Target, the PadR N-terminal domain-containing transcription regulator from Gemmatimonadaceae: MPNTANELQEPAEYLPLSPQDFQVLMVLFDQPLHGYGIVKAASDGSSKPVLDLGSLYRIISRLIKRGLIQAAPVEQPSSKRQRRYYRATDLGKRVARAEAVRLRELLRSKQAELLWEKP

Starting antibody Fv: VH: QVQLQQSGPGLVKPSQTLSLTCGISGDSIKNDKVFWNWLRQSPSRGLEWLGRTYSHSSGQNDYAVSMKSRITINPDTSRNQFSLQLNSVTPEDTAVYYCARYSFFEGDISAIAADVWGRGTLVTVSS VL: QSVLTQPPSASGTPGQRVTISCSGSSSNIDNYDFNWYQQVPGKPPKLLIYYNDERASGVSDRFSGSKSGTSASLAISGLQSEDEADYYCEAWGIDDTSIVFGGGTKLTVL

Computed backbone of the complex, before any changes:
Amino acid sequence: MPNTANELQEPAEYLPLSPQDFQVLMVLFDQPLHGYGIVKAASDGSSKPVLDLGSLYRIISRLIKRGLIQAAPVEQPSSKRQRRYYRATDLGKRVARAEAVRLRELLRSKQAELLWEKP
Amino acid sequence: QVQLQQSGPGLVKPSQTLSLTCGISGDSIKNDKVFWNWLRQSPSRGLEWLGRTYSHSSGQNDYAVSMKSRITINPDTSRNQFSLQLNSVTPEDTAVYYCARYSFFEGDISAIAADVWGRGTLVTVSS
Amino acid sequence: QSVLTQPPSASGTPGQRVTISCSGSSSNIDNYDFNWYQQVPGKPPKLLIYYNDERASGVSDRFSGSKSGTSASLAISGLQSEDEADYYCEAWGIDDTSIVFGGGTKLTVL
Repeated sequence: MPNTANELQEPAEYLPLSPQDFQVLMVLFDQPLHGYGIVKAASDGSSKPVLDLGSLYRIISRLIKRGLIQAAPVEQPSSKRQRRYYRATDLGKRVARAEAVRLRELLRSKQAELLWEKP
Repeated sequence: QVQLQQSGPGLVKPSQTLSLTCGISGDSIKNDKVFWNWLRQSPSRGLEWLGRTYSHSSGQNDYAVSMKSRITINPDTSRNQFSLQLNSVTPEDTAVYYCARYSFFEGDISAIAADVWGRGTLVTVSS
Repeated sequence: QSVLTQPPSASGTPGQRVTISCSGSSSNIDNYDFNWYQQVPGKPPKLLIYYNDERASGVSDRFSGSKSGTSASLAISGLQSEDEADYYCEAWGIDDTSIVFGGGTKLTVL
């Protein structure tokens, strides 16, 4: 648990996230998924874009290096190919929440209100 | 059938730049389900991965830590090829150089392997 | 970086089963997955096994791979003279952009 204002990893230091980094982190927020599962989850809930495998590889590598996600042991049937799963870390979850707040406040700004107005 | 066609000089003087090119037939440099890589093989160090470029011309390549100060890999989408440049070579850089395609298998980012290899180019670094 | 250790040589007689080991020595190697390549002298490596135990297209079912902890193994059953080659393991992990190869094993068919 963070116990001081001087904790080494403040969520704000990681912001802003790229849209794709945030998208991957969001789909991993409450469950581990393997790579194909991440692509599927990111595609099903939005108007696009669809992640390609090369982009997902780079995103996962970057998020792991930053400590926002990690490999997760998930029990799988031994009769099927064993897939590697990923999950958000505690830091990753805090960063995801912070990015969601940042975007929400951006969309509530005076400038953003003009975008919702009809001429 | 996917084939990789290597070209470039086989003799390079010390302190100069080694330059090789890998032409792709039967696939596209823009294929987003693969990575385009350079490797080398020598008797003293065996098989070594040097680096890769991604399907996009992003400039965010991955390089082996030992090489990253001297190496550049550039995609050329108009010619469907990618190149290796290795600066400031020494005789220790003498090796057979390979280009290779690393593919994701069954849509899994964890199932990556080199399924297509160039024939190799012996590059000798000597005065 | 991780180091992958293979025996420098292995041998068997036709019809036998031979195994080639590949052992990691780094603390992170147990998060890696393993590939195997065959290299006939004078030719580039050829993919045999990917993702620990999956055979590449066109590879005989005499070849099989396995992983246990930080170690991988390639097994060749029904050994044939054309199996005489060098065999390389490769380890890869998404949290490390570097790819690591073993030193190779020269298989001799007696």

The site combined a helical stretch (L53 to S61) with nearby D52, a basic loop (R81, Q82, R83, R84) and Y86 on a strand. Binder residues are marked HC (heavy chain) or LC (light chain) and numbered sequentially along each chain; unmarked residues are the target's. All structures and binding outcomes here were computed, and none was tested experimentally.

## Variant 1: CDR-H2

HC S57T changed a serine that had no stable contact with the target. Predicted affinity held steady. The threonine made no lasting contact either, and the start remained the working design.

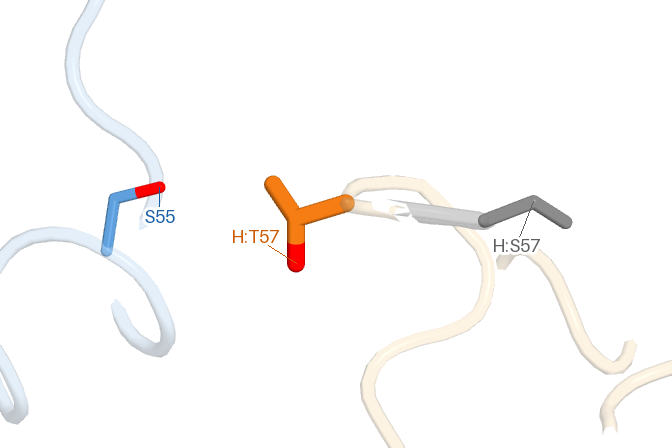
HC S57T near S55, with the old side chain in gray, the new one in orange and target residues in blue. In every panel, a dashed line is a polar contact in that particular model; the description keeps to bonds found in a majority of the models.

## Variant 2: CDR-H1 and CDR-H3

In HC D32P/I109R, the aspartate had rested against D52 and made a backbone hydrogen bond to G54, while the isoleucine had packed against G35, L56, I60 and Y86. Computed binding fell sharply, and the pair was dropped. No reliable pose emerged. Arginine may have been a poor fit for a hydrophobic patch, or proline may have distorted its loop.

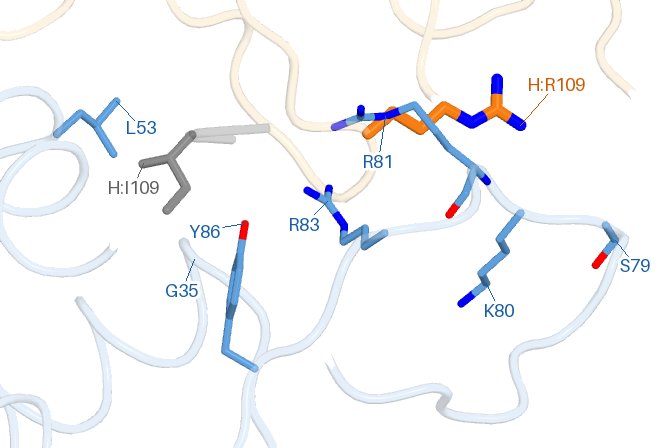
HC I109R laid onto the earlier pose, among G35, L53, R81, R83 and Y86.

## Variant 3: CDR-H3 and CDR-L1

HC D108E with LC Y32R replaced an aspartate salt-bridged to R81 and R83, and a tyrosine that grazed R84. Predicted affinity decreased, so neither was kept. The pose was too uncertain to read, but a longer acid could have misaligned the bridges, and R84 could have repelled the added arginine.

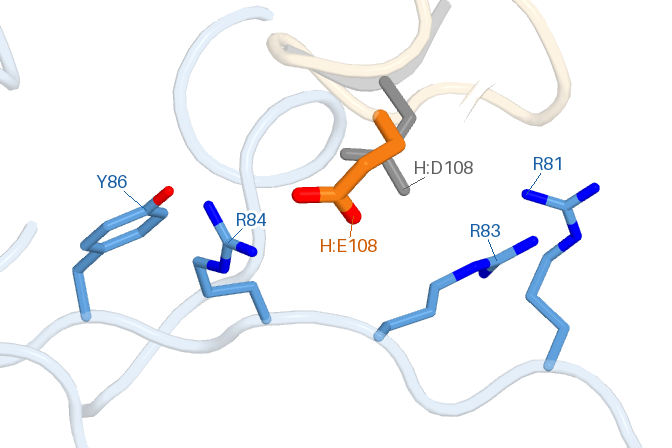
HC D108E with R81, R83, R84 and Y86.

## Variant 4: CDR-H2 and CDR-L3

Next came HC Y54A with LC I94N. The tyrosine had lain against R58; the isoleucine had contacted Y57, I60 and Y86, with a backbone hydrogen bond to S61. Computed binding went down, leaving the working design unchanged. Neither replacement held on to the target, so lost packing was the likely cost.

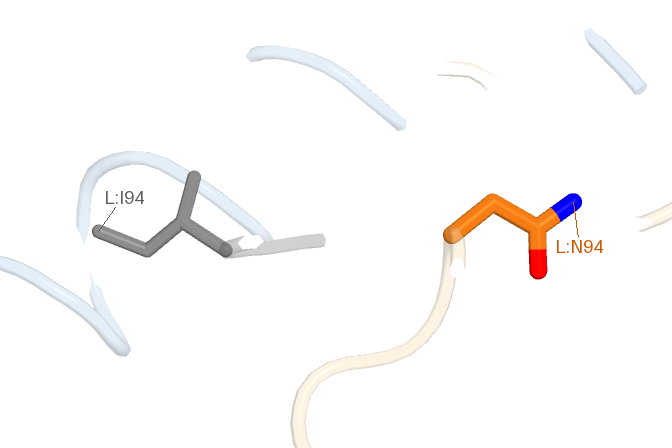
LC I94N, with no target residue close enough to be drawn.

## Variant 5: CDR-L3

LC D95E lengthened an acidic side chain that touched I64. Predicted affinity increased, and this became the working design. The glutamate touched the same residue, so the contacts did not explain the gain.

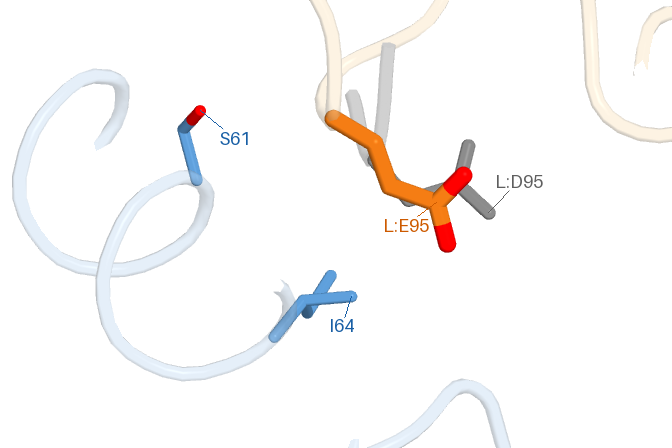
LC D95E beside S61 and I64.

## Variant 6: CDR-H1 and CDR-L1

HC D32Q with LC D33Y removed two acids, the first close to the like-charged D52 and the second salt-bridged to R84. The result was lower computed binding, and both were discarded. The glutamine touched D52 and made a backbone hydrogen bond to G54. The tyrosine packed and hydrogen-bonded with R84, but HC S110 stopped touching that arginine. Losing the salt bridge probably outweighed any relief of repulsion.

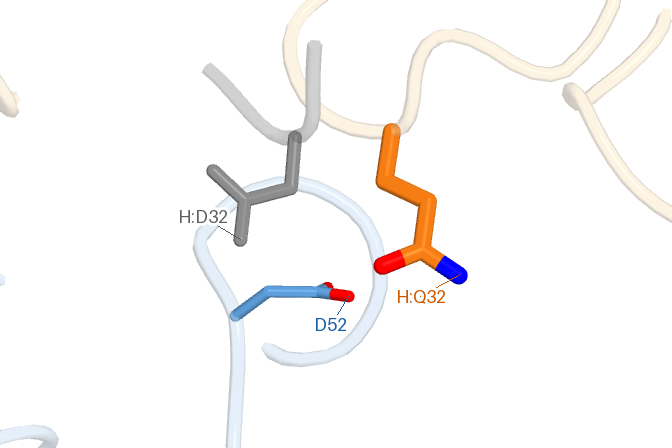
HC D32Q next to D52.

## Variant 7: CDR-H3

HC I109V shortened the side chain nestled among L53, L56, I60 and Y86. Predicted affinity was essentially unchanged, and the isoleucine stayed. Valine packed against L56 and Y57, suggesting that a smaller branched hydrophobe could also serve here.

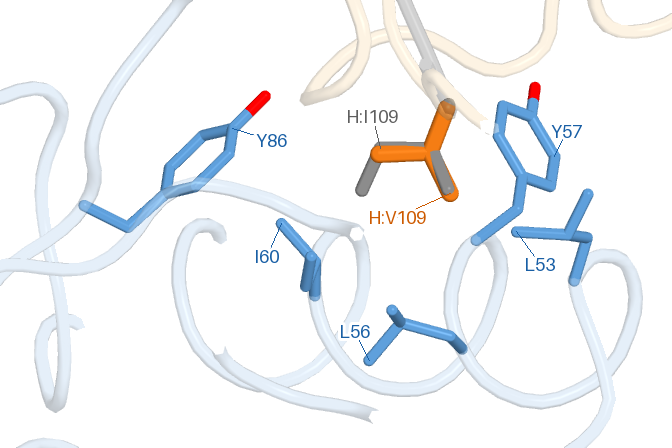
HC I109V with L53, L56, Y57, I60 and Y86.

## Variant 8: CDR-L3

LC W92R/E95G replaced the tryptophan against Y57 and the glutamate against I64. Computed binding went up, making this the working design. The arginine packed on Y57 and hydrogen-bonded to it, while the glycine only skimmed S61, I64 and K65. LC T97 gained packing with Y57, and HC Q60 with R58, although LC I94 lost its hold on Y57, I60 and S61. Glycine may have let the loop resettle, but neither mutation was tested alone.

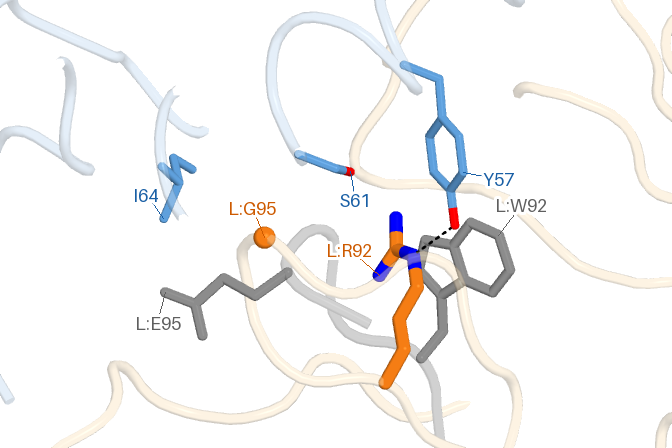
LC W92R/E95G with Y57, S61 and I64.

## Variant 9: CDR-H3 and CDR-L3

HC I109M with LC G95H altered the isoleucine on L56, I60 and Y86, and the glycine skimming S61, I64 and K65. Predicted affinity decreased steeply, and the variant was set aside. Methionine reached G35, L53, L56, Y57 and Y86, while histidine only brushed K65. Wider contact did not ensure a better fit; methionine's flexibility or histidine's bulk may have been responsible.

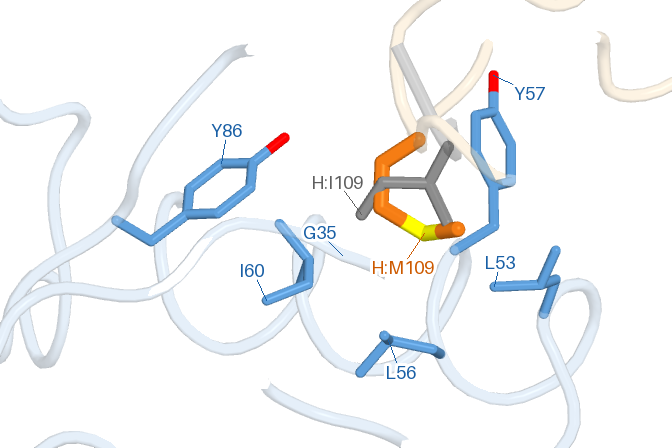
HC I109M among G35, L53, L56, Y57, I60 and Y86.

## Variant 10: CDR-L1 and CDR-L3

LC D30Y/R92A changed an aspartate with no lasting contact and the arginine bonded to Y57. Computed binding declined, so the working design stood. The tyrosine just reached R84, alanine made no stable contact, and LC T97 also came off Y57. New packing by HC R52 on Y57 and LC I94 on I60 apparently did not compensate.

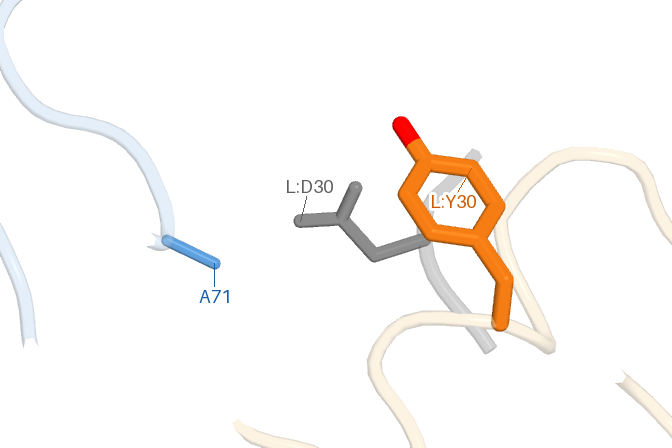
LC D30Y near A71.

## Variant 11: CDR-L3

In LC G95V/D96V, both original residues had only light contacts, the glycine with S61, I64 and K65, and the aspartate with Y57 and S61. Predicted affinity went down and the pair was rejected. LC V95 stayed peripheral, while LC V96 packed on Y57 and made a backbone hydrogen bond to S61. LC R92 and LC T97 both lost Y57, suggesting that the valines displaced more useful contacts.

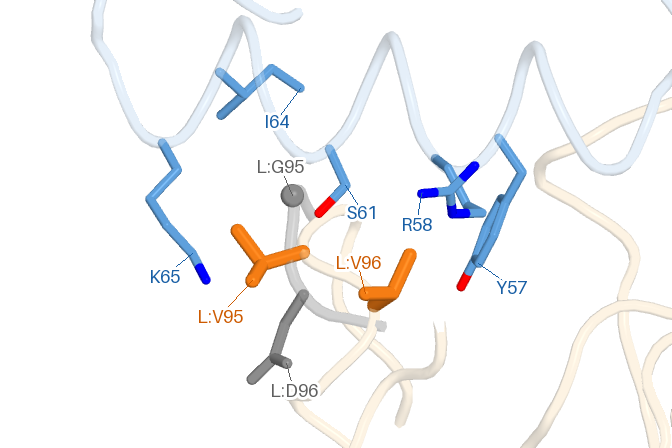
LC G95V/D96V with Y57, R58, S61, I64 and K65.

## Variant 12: CDR-H3

HC A111L enlarged a residue at the fringe of R81. Computed binding stayed level, and the alanine was retained. Leucine hardly touched R81 either, and shifts elsewhere, including HC I109 trading Y86 for G35, seemed to cancel out.

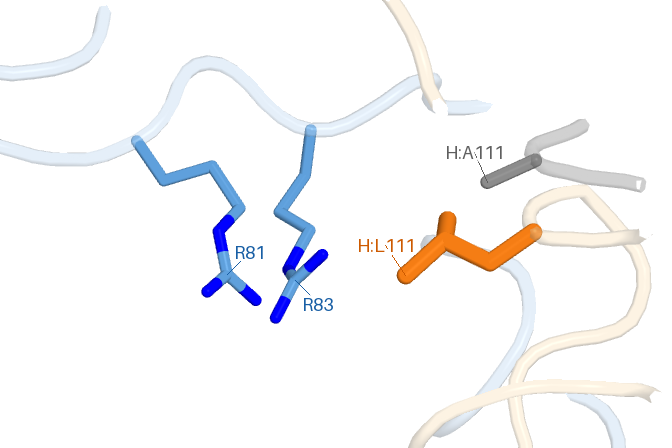
HC A111L near R81 and R83.

## Variant 13: CDR-H3 and CDR-L3

HC I109M with LC G95F revisited the isoleucine on L56, I60 and Y86, and the glycine near S61, I64 and K65. A large decrease in predicted affinity followed, and neither was carried forward. Methionine kept those contacts and added Y57, and phenylalanine packed against I64 and K65, so lost contacts were no explanation. As in variant 9, methionine came with a ring at LC 95, and their effects could not be separated.

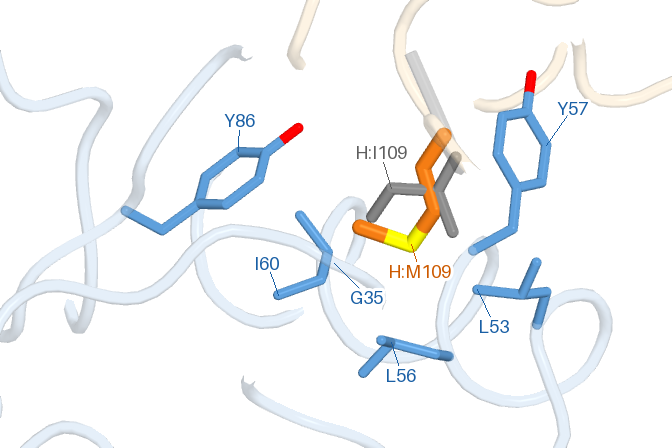
HC I109M with G35, L53, L56, Y57, I60 and Y86.

## Variant 14: CDR-L2 and CDR-L3

LC Y51E/T97R replaced a tyrosine that lay against R81 and hydrogen-bonded to the Q82 backbone, and a threonine touching Y57. Computed binding dropped, and the working design stayed as it was. The glutamate formed a salt bridge with R81, but HC E106 and LC E54 lost theirs, as though the acids were competing. The new arginine sat near R58, probably adding repulsion, and LC R92 lost its hydrogen bond to Y57.

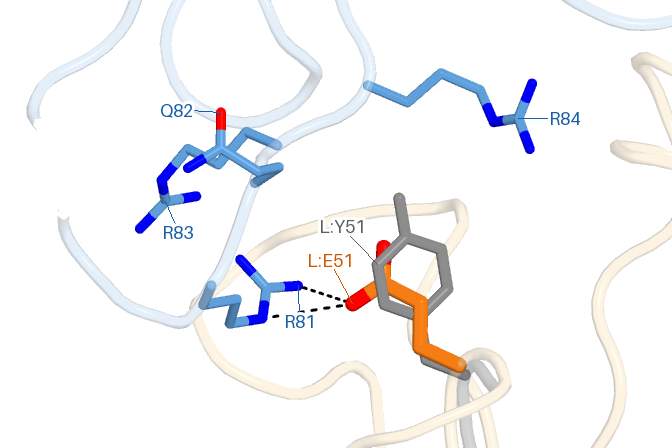
LC Y51E with R81, Q82, R83 and R84.

## Variant 15: CDR-H2 and CDR-H3

HC S55V/S110D changed two serines, the first without a stable contact and the second hydrogen-bonded to Y86. Predicted affinity increased, and both entered the working design. The aspartate kept the Y86 bond and added packing and a salt bridge with R84. The valine made no steady contact, but neighboring HC Y54 gained hydrogen bonds to D52 and the G54 backbone. Either change could have helped, even though LC R92 lost its hydrogen bond to Y57.

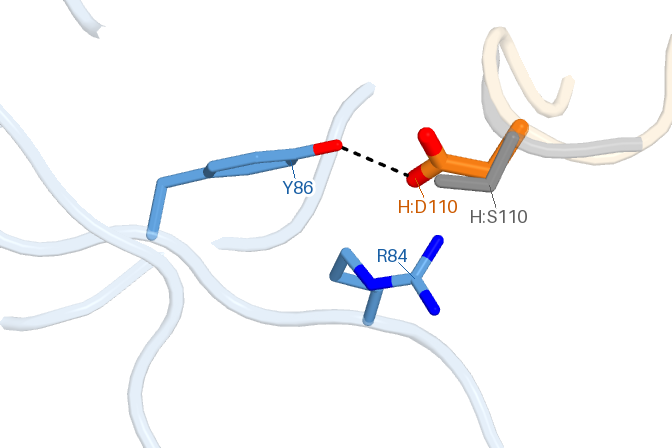
HC S110D with R84 and Y86.

## Variant 16: CDR-H3 and CDR-L3

HC F104Q with LC D96L replaced the ring covering L53, G54 and Y57, and an aspartate grazing S61. Computed binding went down substantially, and the variant was dropped. Glutamine retained only L53, leucine made a backbone hydrogen bond to Y57, and HC D108 lost its salt bridge to R81. Removing aromatic packing from the helix was a plausible cause, though it was not isolated.

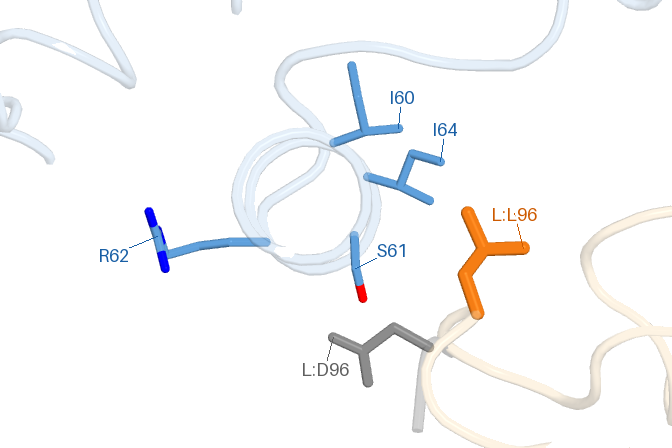
LC D96L with I60, S61, R62 and I64.

## What the target wants

The best design was variant 15, carrying HC S55V/S110D and LC W92R/D95G: VH: QVQLQQSGPGLVKPSQTLSLTCGISGDSIKNDKVFWNWLRQSPSRGLEWLGRTYVHSSGQNDYAVSMKSRITINPDTSRNQFSLQLNSVTPEDTAVYYCARYSFFEGDIDAIAADVWGRGTLVTVSS VL: QSVLTQPPSASGTPGQRVTISCSGSSSNIDNYDFNWYQQVPGKPPKLLIYYNDERASGVSDRFSGSKSGTSASLAISGLQSEDEADYYCEARGIGDTSIVFGGGTKLTVL

Its predicted affinity was far above the start's, with moderate confidence in the modelled interface.

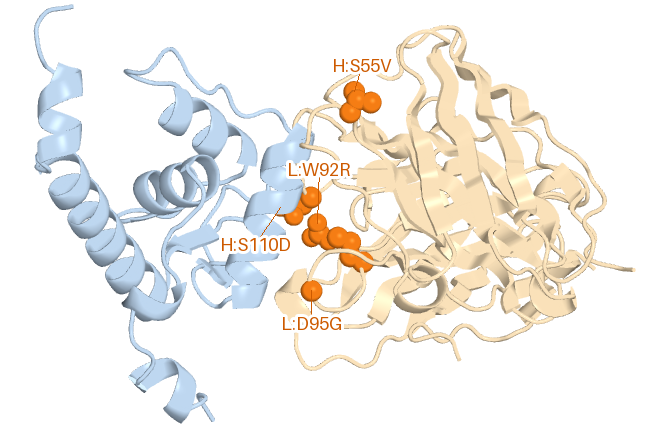
The final complex, target in pale blue and binder in pale orange, with side chains that differ from the start as orange spheres.

The predictions favored hydrophobic cover on the helix: aromatic HC F35 and HC F104 over G54 and Y57, and a branched side chain, isoleucine or valine, at HC 109 against L56. HC I112 and the long side chain of LC R92 also packed on Y57, while HC Y54 hydrogen-bonded to D52 and G54.

Around the basic loop they favored acids spread over the arginines: HC E106 at R81, HC D108 at R81 and R83, and HC D110 and LC D33 at R84, with LC Y51 bonding to the Q82 backbone.

The changes to avoid, all inferred from paired mutations, were stripping side chains from Y57, putting arginine or methionine at HC 109, placing rings or valine at LC 95, crowding another acid onto R81, and adding positive charge near R58.